Target, a nucleotidyl transferase AbiEii/AbiGii toxin family protein from a Candidatus Methanomethylophilaceae archaeon: MITKKEHIEQLFEMIAEFVPVECTLFMIGGGALMTRALKNYTKDVDLVTKDDASYIMVDNALKEAGFKPTIPGDEYSRLELSNIYVKDEFRVDLFSTRVCHKLSLSDGMVQRADFYGQFGRIRLMICSLEDILLFKSITEREGDYEDCKNICRSSIDWDAVLDESVSQSKDEHEVWITYICGCLMRLSEDGYHIPILDSIKRMNDAFMKNWIEKLENYRD

Starting design, a 92-residue minibinder: MDEEDIIQKLIRAVDDFGYIIDPDDDEDVIEFFEVLLEAVEELKEDFDEFDDEEVEEVIELMYAIIEMFFKEYGIDEDLQDIFFDELDEILN

Structure prediction before any mutation:
């Protein structure tokens, strides 16, 4: 368990020794919330690379630093694409572009990310609260929902959340809009002001309508 | 709450995992079946909020959703039979 952001910095100092060329990493999840002072601890450090070449480089650097790859945890099936790397108290989840087969690290997310620091040749970026909210909204874990509540106490650029939701829905799988809609509806019911809720609901309704029409055509 | 709200969780499970499995890999297919059956059991916990006729309609929709995806993905019929036998035990 990591309880200080200095532990996160130690992680990157440790693996930077084995990164041979410039590499940009994007941190999401609980580690990102810790660096933004919205969480006091994290079990995992969640990292996303922009491409497979960066992924392979970081995978090698983690292994050379003594991390042992393991099978993904209980929350995700073996069909998940993330590798989990463990050494001492550190647990690193590493993704290449797409996180948990759903949302991808988009150009918009890259532009909204904030520079955290340079560790040798590692350029560490922290995803925005808007994008962290989106990544957490597509899970069904209560801990992620609690984090969403904490994020919503901050000033959120809801237009950015909506624009990203629309942009991601043009890809292969639109089902994740149902997760985002469910999360935002729950936040609204719990008293948070969600200005984009009607827009997200309309996207969810359109997805469900298309799905039901497909089912009705199948049964005919 | 309507029938679409109830079955949305099943649609999520099918749409999420069905598109990442290899339908020719029996281990992938069996893992997908386990995810689907777990989702159905969770949905069954919500049946108490509805009358018997509403529950019957939801069950018919659940079968139709699963049948449509199995056909679309080309899941082997013998494996499908195993799945539906287990589904029948949960829902009937």
């Amino acid at each position: 368990m990591i309880t200080k952001k200095e532990h996160i910095e130690q992680l990157f100092e440790m693996i930077a020794e084995f990164v041979p060329v410039e590499c940009t990493l994007f941190m999401i999840g609980g580690g990102a919330l810790m660096t933004r002072a919205l969480k006091n601890y994290t079990k995992d450090v969640d990292l996303v690379t922009k491409d497979d070449a960066s992924y392979i480089m970081v995978d090698n650097a983690l292994k050379e630093a003594g991390f042992k790859p393991t099978i993904p945890g209980d929350e995700y099936s073996r069909l998940e694409l993330s590798n989990i790397y463990v050494k001492d108290e550190f647990r690193v989840d590493l993704f290449s572009t797409r996180v948990c087969h759903k949302l991808s690290l988009s150009d918009g997310m890259v532009q909204r990310a904030d520079f955290y620091g340079q560790f040798g040749r590692i350029r560490l970026m922290i995803c925005s609260l808007e994008d962290i909210l989106l990544f957490k909204s597509i899970t069904e874990r209560e801990g992620d929902y609690e984090d969403c509540k904490n994020i919503c106490r901050s000033s959120i650029d809801w237009d950015a959340v909506l624009d990203e939701s629309v942009s991601q829905s043009k890809d292969e799988h639109e089902v994740w809009i149902t997760y985002i809609c469910g999360c935002l509806m729950r936040l609204s019911e719990d008293g948070y002001h969600i200005p984009i809720l009607d827009s997200i609901k309309r996207m969810n309704d359109a997805f469900m309508k298309n799905w039901i029409e497909k089912l009705e055509n199948y049964r005919d | 709450m309507d029938e679409e709200d109830i079955i949305q969780k099943l649609i999520r499970a099918v749409d999420d995992f069905g598109y990442i499995i290899d339908p020719d890999d029996d281990e992938d297919v069996i893992e997908f079946f386990e995810v689907l059956l777990e989702a159905v059991e969770e949905l069954k916990e919500d049946f108490d909020e509805f009358d018997d006729e509403e529950v019957e309609e939801v069950i018919e929709l659940m079968y139709a959703i699963i049948e449509m995806f199995f056909k679309e993905y080309g899941i082997d019929e013998d494996l499908q039979d195993i799945f539906f036998d287990e589904l029948d035990e949960i829902l009937n």

The site combined a largely hydrophobic helical surface of the target (F207, M208, W211, I212, L215 and Y218), a more polar region around E140, T178 and Y179, and an edge formed by R78, L79 and H101. Binder helix 1 ran across all three, helix 2 reached the edge, and helix 3 lay along target W211 to R219. Every structure and binding effect described here was predicted by computation, not measured. Each variant was made from and compared with the template, the best design up to that point.

The first variant, E57H/I65L, altered helix 3, where E57 had no stable contact and I65 rested against target W211 and L215. It was predicted to bind much better and became the template. H57 formed a hydrogen bond to target E216, while L65 kept the partners of the isoleucine. Replacing an acid near a target glutamate plausibly turned repulsion into attraction, and leucine may have fitted the helix better, but the two effects were not separated.

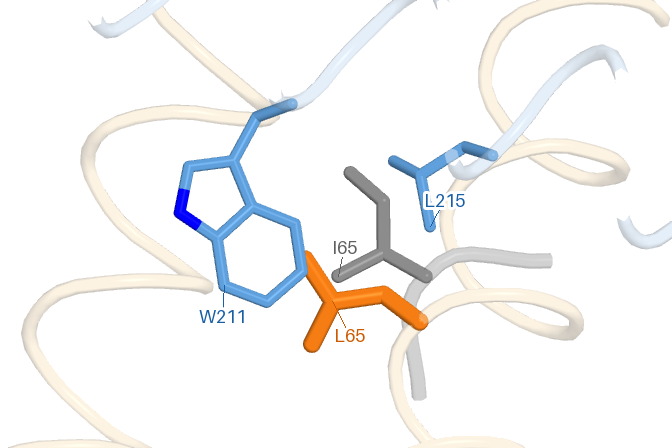
Binder mutation I65L beside target W211 and L215, with the old side chain in gray, the new one in orange and target residues in blue. Dashes in these pictures mark polar contacts in a single prediction; the text follows the consensus of the predictions, so the two can differ.

I11F/R12Y/L65I restored isoleucine against target W211 and L215 and changed two residues of helix 1. I11 had packed against target F207, M208 and W211, while R12 formed a salt bridge with target E140, hydrogen-bonded to the side chain and backbone of T178, and lay against Y179. The modelled interaction became much weaker. No reliable bound arrangement emerged, so new contacts could not be read. Adjacent aromatic rings may have been hard to accommodate, and tyrosine could not supply the arginine's charge.

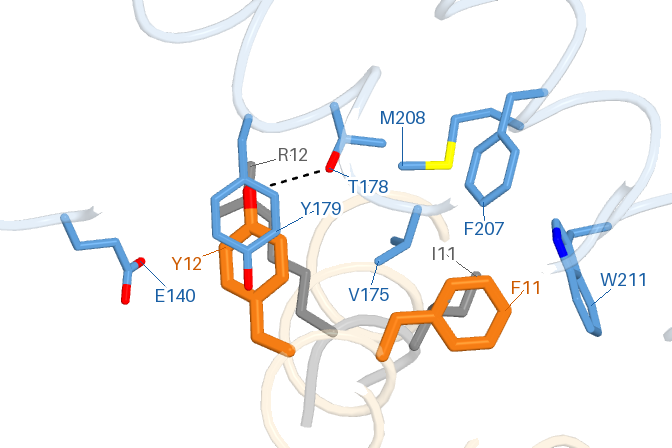
Binder mutations R12Y and I11F with target E140, V175, T178, Y179, F207, M208 and W211.

In D28A/E31D/L61F, both helix 2 acids had formed salt bridges with target R78, and L61 on helix 3 had touched target L215 and E216. This combination was predicted to be strongly deleterious. Neither A28 nor the shorter D31 held on to the target, and F61 retained only L215. Lost charge pairing was a likely cause, although the rigid ring could also have fitted poorly.

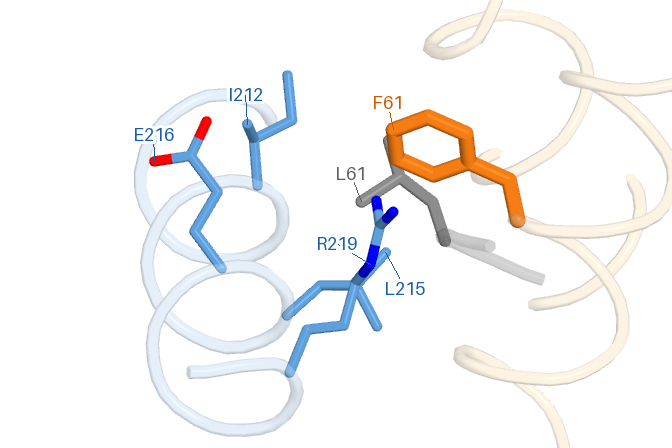
Binder mutation L61F with target I212, L215, E216 and R219.

R12I/Y19M/E67M replaced the arginine bound to target E140 and T178, a tyrosine lying against target H101, and a helix 3 glutamate beside target Y218. The variant was predicted to bind far worse. I12 still touched target T178 and Y179 but made no salt bridge or hydrogen bonds, M19 only grazed H101, and M67 stayed on Y218. Hydrophobic contact apparently could not stand in for the polar bonds of the arginine, though the methionines may have shared the cost.

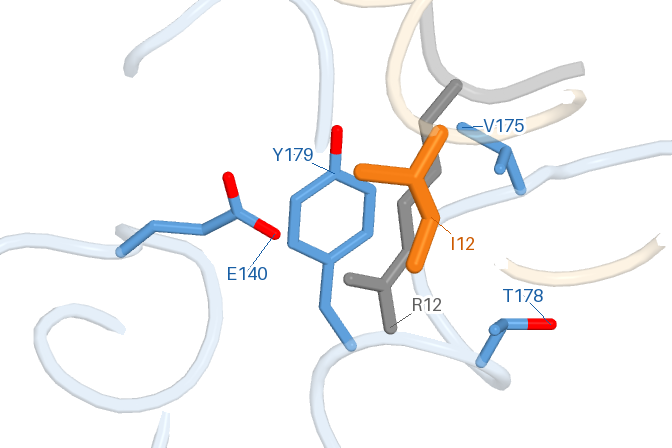
Binder mutation R12I with target E140, V175, T178 and Y179.

Q8M/V14L/I20V was confined to helix 1. Q8 had lain against target T178 and M208, V14 had no persistent contact, and I20 touched target R78 and L81. The mutations were together predicted to be beneficial, and all were carried into the new template. M8 kept the same neighbors, V20 added target L79, and L14 remained off the interface. Methionine may have suited the partly nonpolar surface better than an amide, and valine may have settled more closely into the edge, but no single mutation could be credited.

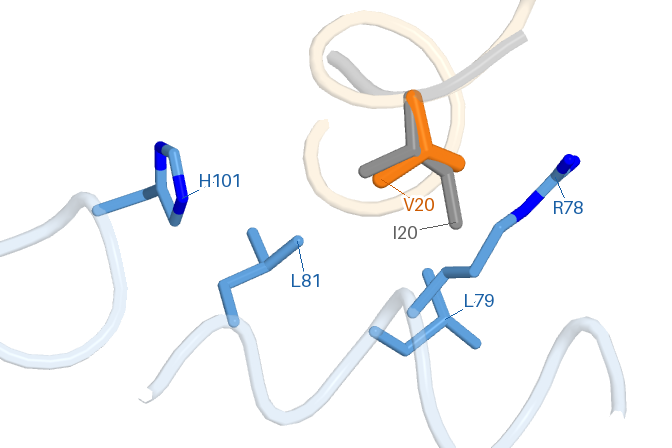
Binder mutation I20V with target R78, L79, L81 and H101.

V35E/E60S changed a helix 2 valine with no regular target partner and a helix 3 glutamate that only brushed target R219. Predicted binding was essentially unchanged, and the template was retained. E35 formed a salt bridge with target R78, and S60 a hydrogen bond with R219. Such peripheral polar bonds may have gained little over the interactions with water that they replaced.

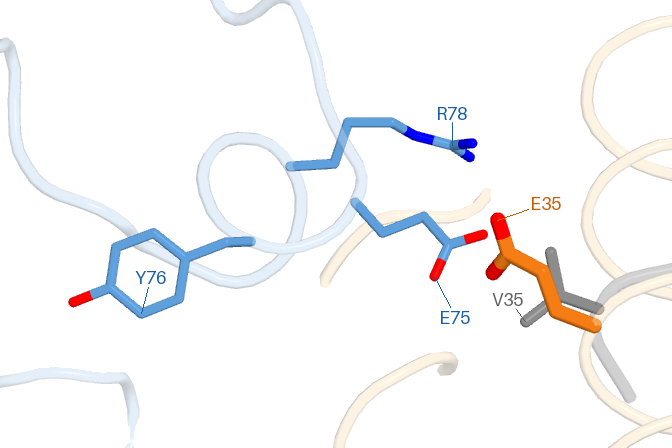
Binder mutation V35E with target E75, Y76 and R78.

V35E/D46H paired the same glutamate with another helix 2 mutation, at an aspartate that likewise had no lasting contact. The effect was predicted to be neutral. The salt bridge from E35 to target R78 reappeared, while H46 stayed clear of the target. Because binder D28 already paired with that arginine, a further acid may have been redundant.

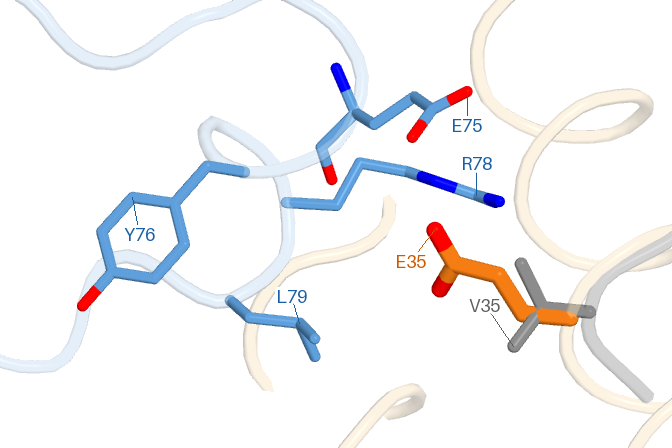
Binder mutation V35E with target E75, Y76, R78 and L79.

On helix 3, H57Y/E60R/L65N replaced the hydrogen-bond partner of target E216, the glutamate near target R219, and the leucine against target W211 and L215. The modelled interaction stayed about as strong. Y57 preserved the bond to E216, R60 found no partner, and N65 hydrogen-bonded to W211 while still touching L215. Asparagine is close to leucine in size, and its new bond may have offset the loss of hydrophobic contact.

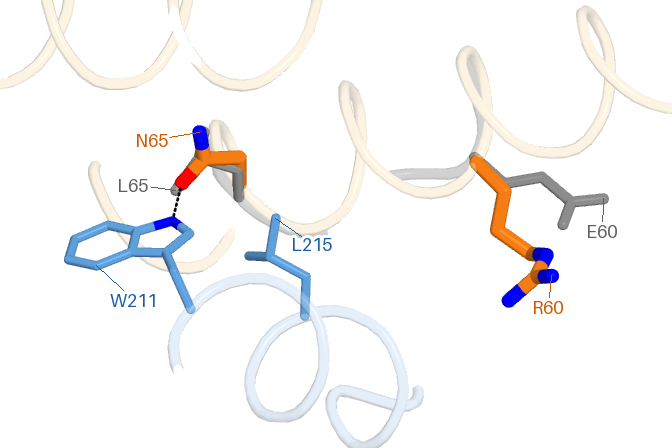
Binder mutations L65N and E60R with target W211 and L215.

E4V/L65W altered a helix 1 residue that touched target I212, along with the leucine on target W211 and L215. A large loss of binding was predicted. V4 made only marginal contact with target M208. W65 kept the leucine's partners, but binder H57 lost its bond to target E216 and binder I7 its contact with I212, suggesting that the large indole displaced neighboring parts of the interface.

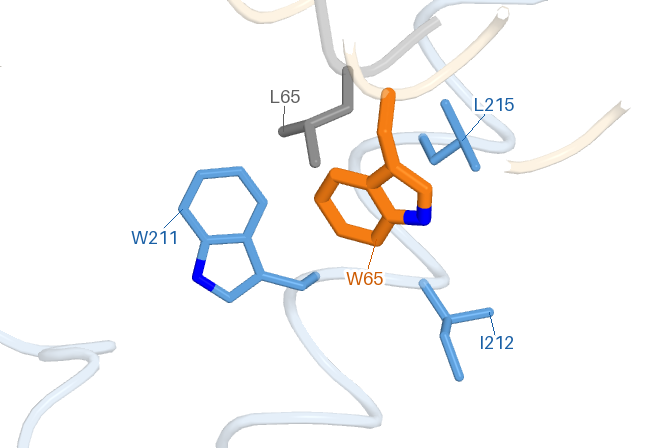
Binder mutation L65W with target W211, I212 and L215.

In V35I/L61M/M68I, the valine had been free of stable contacts, L61 had met target L215 and E216, and M68 had rested on target Y218. The variant was predicted to bind about as well as the template. I35 reached target E75, M61 exchanged E216 for I212, and I68 added W211 and K214. These positions seemed to accept similar hydrophobic side chains without rewarding the extra contact.

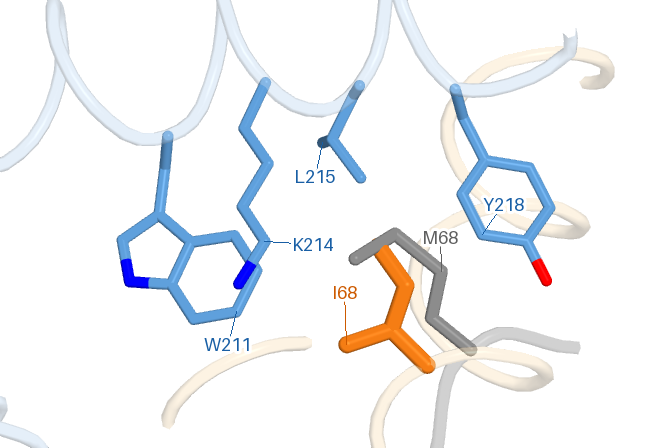
Binder mutation M68I with target W211, K214, L215 and Y218.

M8I/R12W changed the methionine against target T178 and M208 and the arginine bound to target E140 and T178. The modelled interaction weakened greatly. I8 kept its neighbors and W12 still hydrogen-bonded to T178, but the salt bridge and backbone hydrogen bond disappeared, and binder I11 lost target F207 and M208. The bulky, uncharged ring probably both removed a polar anchor and shifted helix 1.

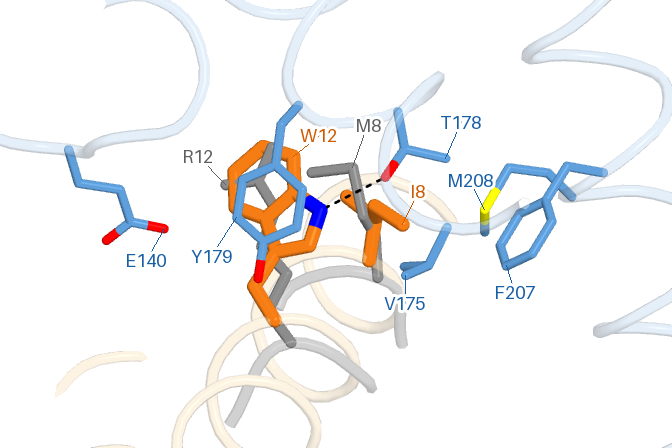
Binder mutations R12W and M8I with target E140, V175, T178, Y179, F207 and M208.

M8S/E31D/E67L involved all three helices. M8 had touched target T178 and M208, E31 had no stable contact in this template, and E67 lay against target Y218 while forming a salt bridge with R219. This variant was predicted to bind much worse. S8 retained only M208, L67 only Y218, and D31 stayed unengaged. Reduced packing at position 8 and the missing salt bridge were both plausible causes, though an effect of the aspartate on helix 2 could not be excluded.

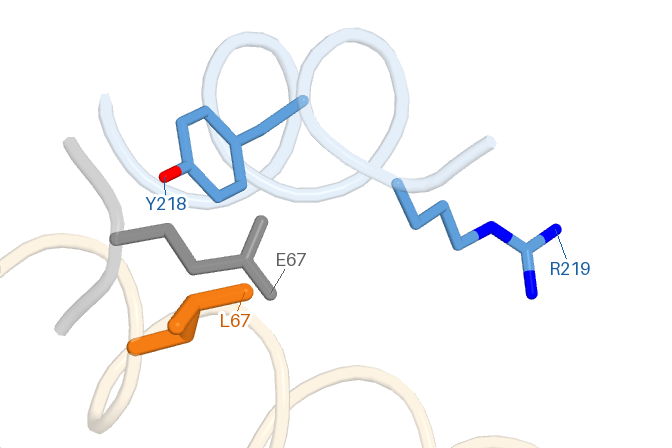
Binder mutation E67L with target Y218 and R219.

E4V/A64F again replaced the glutamate touching target I212, now together with a helix 3 alanine facing target L215, Y218 and R219. The pair was predicted to be neutral. V4 packed against target M208, and F64 against L215 and Y218, so there appeared to be room for a ring at position 64. The tolerance of valine here also pointed to L65W as the likelier source of the earlier loss with E4V/L65W.

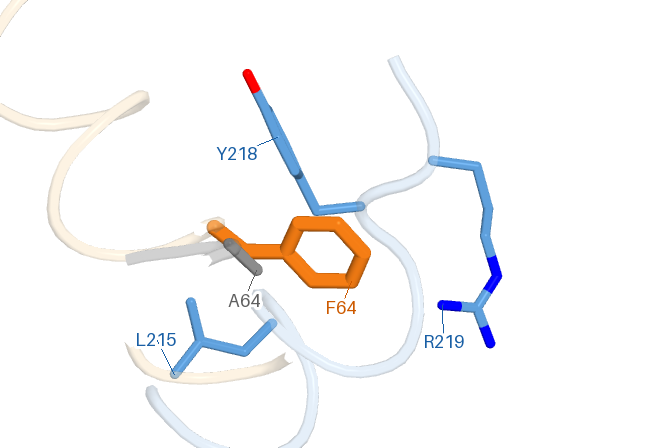
Binder mutation A64F with target L215, Y218 and R219.

E4Y/V20D/M68W changed residues that had contacted, respectively, target I212, the target edge at R78, L79 and L81, and target Y218. The modelled interaction showed little change. Y4 stayed on I212, D20 scarcely reached R78, and W68 spread over W211, K214 and Y218. The broader aromatic contact may have balanced the loss at the edge, or neither may have mattered much.

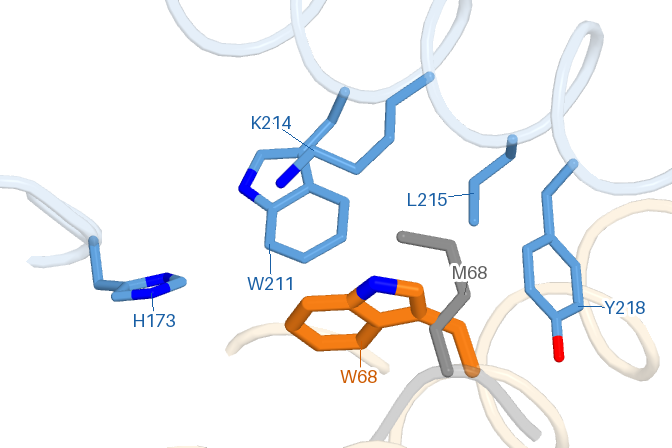
Binder mutation M68W with target H173, W211, K214, L215 and Y218.

I11V/E67D shortened both the isoleucine on target F207, M208 and W211 and the glutamate engaged with target Y218 and R219. It was predicted to bind worse. V11 no longer reached M208, and D67 gave up the salt bridge for a hydrogen bond to Y218. Since binder E60 took over the pairing with R219, the poorer filling at position 11 may have been the greater cost.

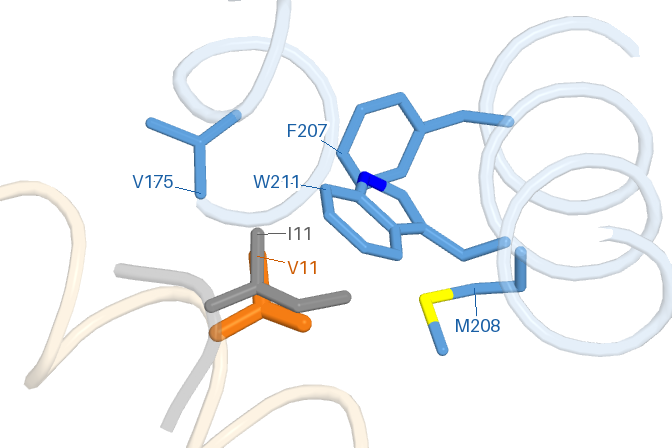
Binder mutation I11V with target V175, F207, M208 and W211.

In D15T/E67P, the helix 1 aspartate had hydrogen-bonded to target H173 and touched V175, while E67 had held target Y218 and R219. The mutations were predicted to be deleterious. T15 kept only V175, and P67 lost the salt bridge and was nearly out of reach of Y218. Beyond these lost bonds, proline lacks a backbone amide hydrogen and may have distorted helix 3.

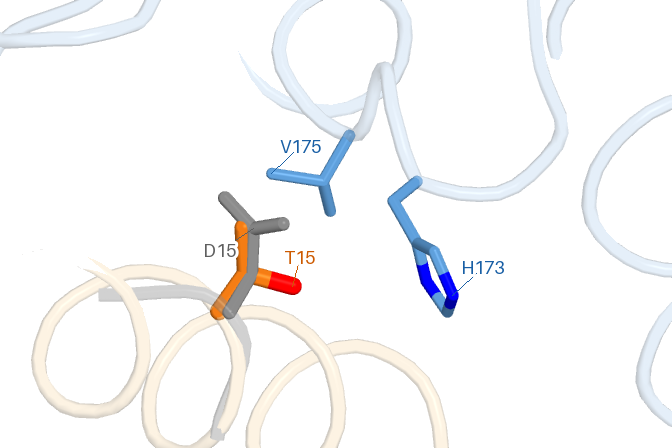
Binder mutation D15T with target H173 and V175.

I11W/R12L replaced the isoleucine on target F207, M208 and W211 and the neighboring arginine bound to target E140 and T178. Predicted binding fell sharply. W11 kept its partners and added target V175, but L12 merely rested against T178 and Y179, and binder D16 lost its salt bridge to target K102. The larger hydrophobic surface apparently did not compensate for the polar bonds, and may itself have crowded the site.

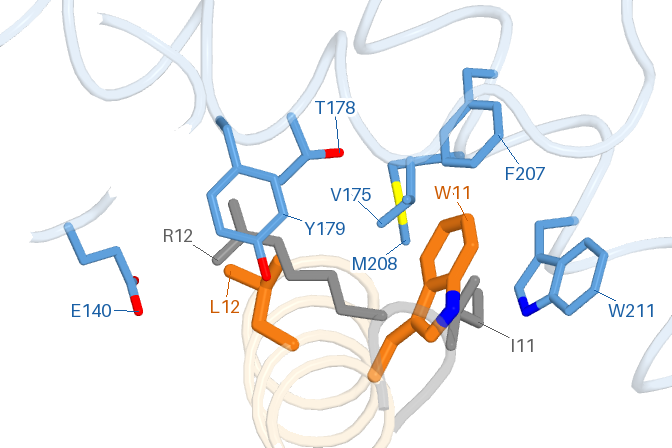
Binder mutations I11W and R12L with target E140, V175, T178, Y179, F207, M208 and W211.

I7V/R12K/A64D changed a helix 1 isoleucine against target M208 and I212, the arginine on target E140 and T178, and the alanine against target L215, Y218 and R219. The variant was predicted to bind far worse. K12 preserved the salt bridge but not the hydrogen bonds to T178, V7 lost I212, and D64 traded its packing for a salt bridge with R219. Positive charge alone may have been insufficient at position 12, since lysine lacks arginine's spread of hydrogen-bond donors, although the lost packing offered another explanation.

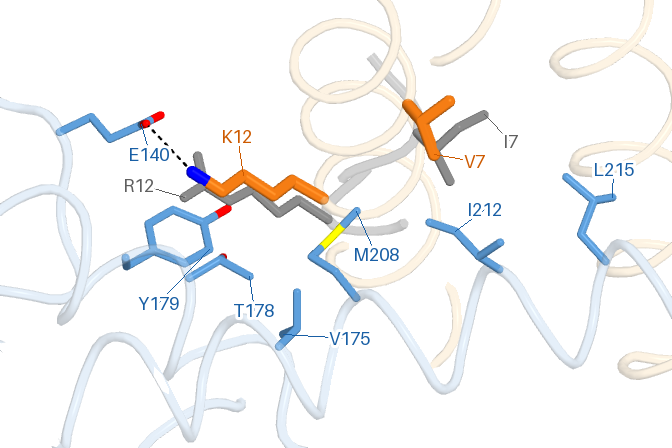
Binder mutations R12K and I7V with target E140, V175, T178, Y179, M208, I212 and L215.

The best design overall therefore carried Q8M/V14L/I20V/E57H/I65L. It had a confidently modelled interface and was predicted to bind much better than the starting design.

Final design: MDEEDIIMKLIRALDDFGYVIDPDDDEDVIEFFEVLLEAVEELKEDFDEFDDEEVEHVIELMYALIEMFFKEYGIDEDLQDIFFDELDEILN

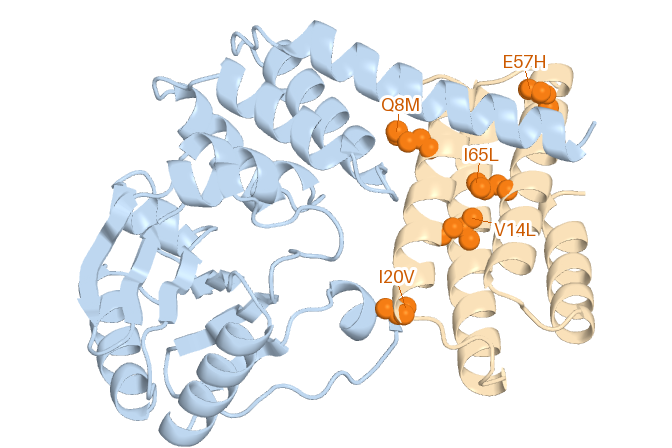
The final complex, with the target in pale blue, the binder in pale orange and side chains that differ from the start as orange spheres.

Taken together, the predictions favored a binder with arginine at position 12, linking target E140 and T178. Every variant replacing it was predicted to bind far worse, although each also carried other mutations. Around it, they favored medium-sized hydrophobic residues at binder positions 7, 8 and 11, against target T178, F207, M208, W211 and I212. On helix 3, they favored leucine or the similarly sized asparagine at 65, and an uncharged hydrogen-bond donor, histidine or tyrosine, at 57 facing target E216. Binder D15, D28 and E67, paired with target H173, R78 and R219 respectively, appeared worth retaining, though none was tested alone.

Binder positions 4, 20, 35, 60 and 68 tolerated varied side chains, and additional peripheral bonds brought no predicted gain. The predictions argued against tryptophan at 65, shrinking or enlarging I11, proline within helix 3, and above all exchanging the polar network of R12 for hydrophobic bulk.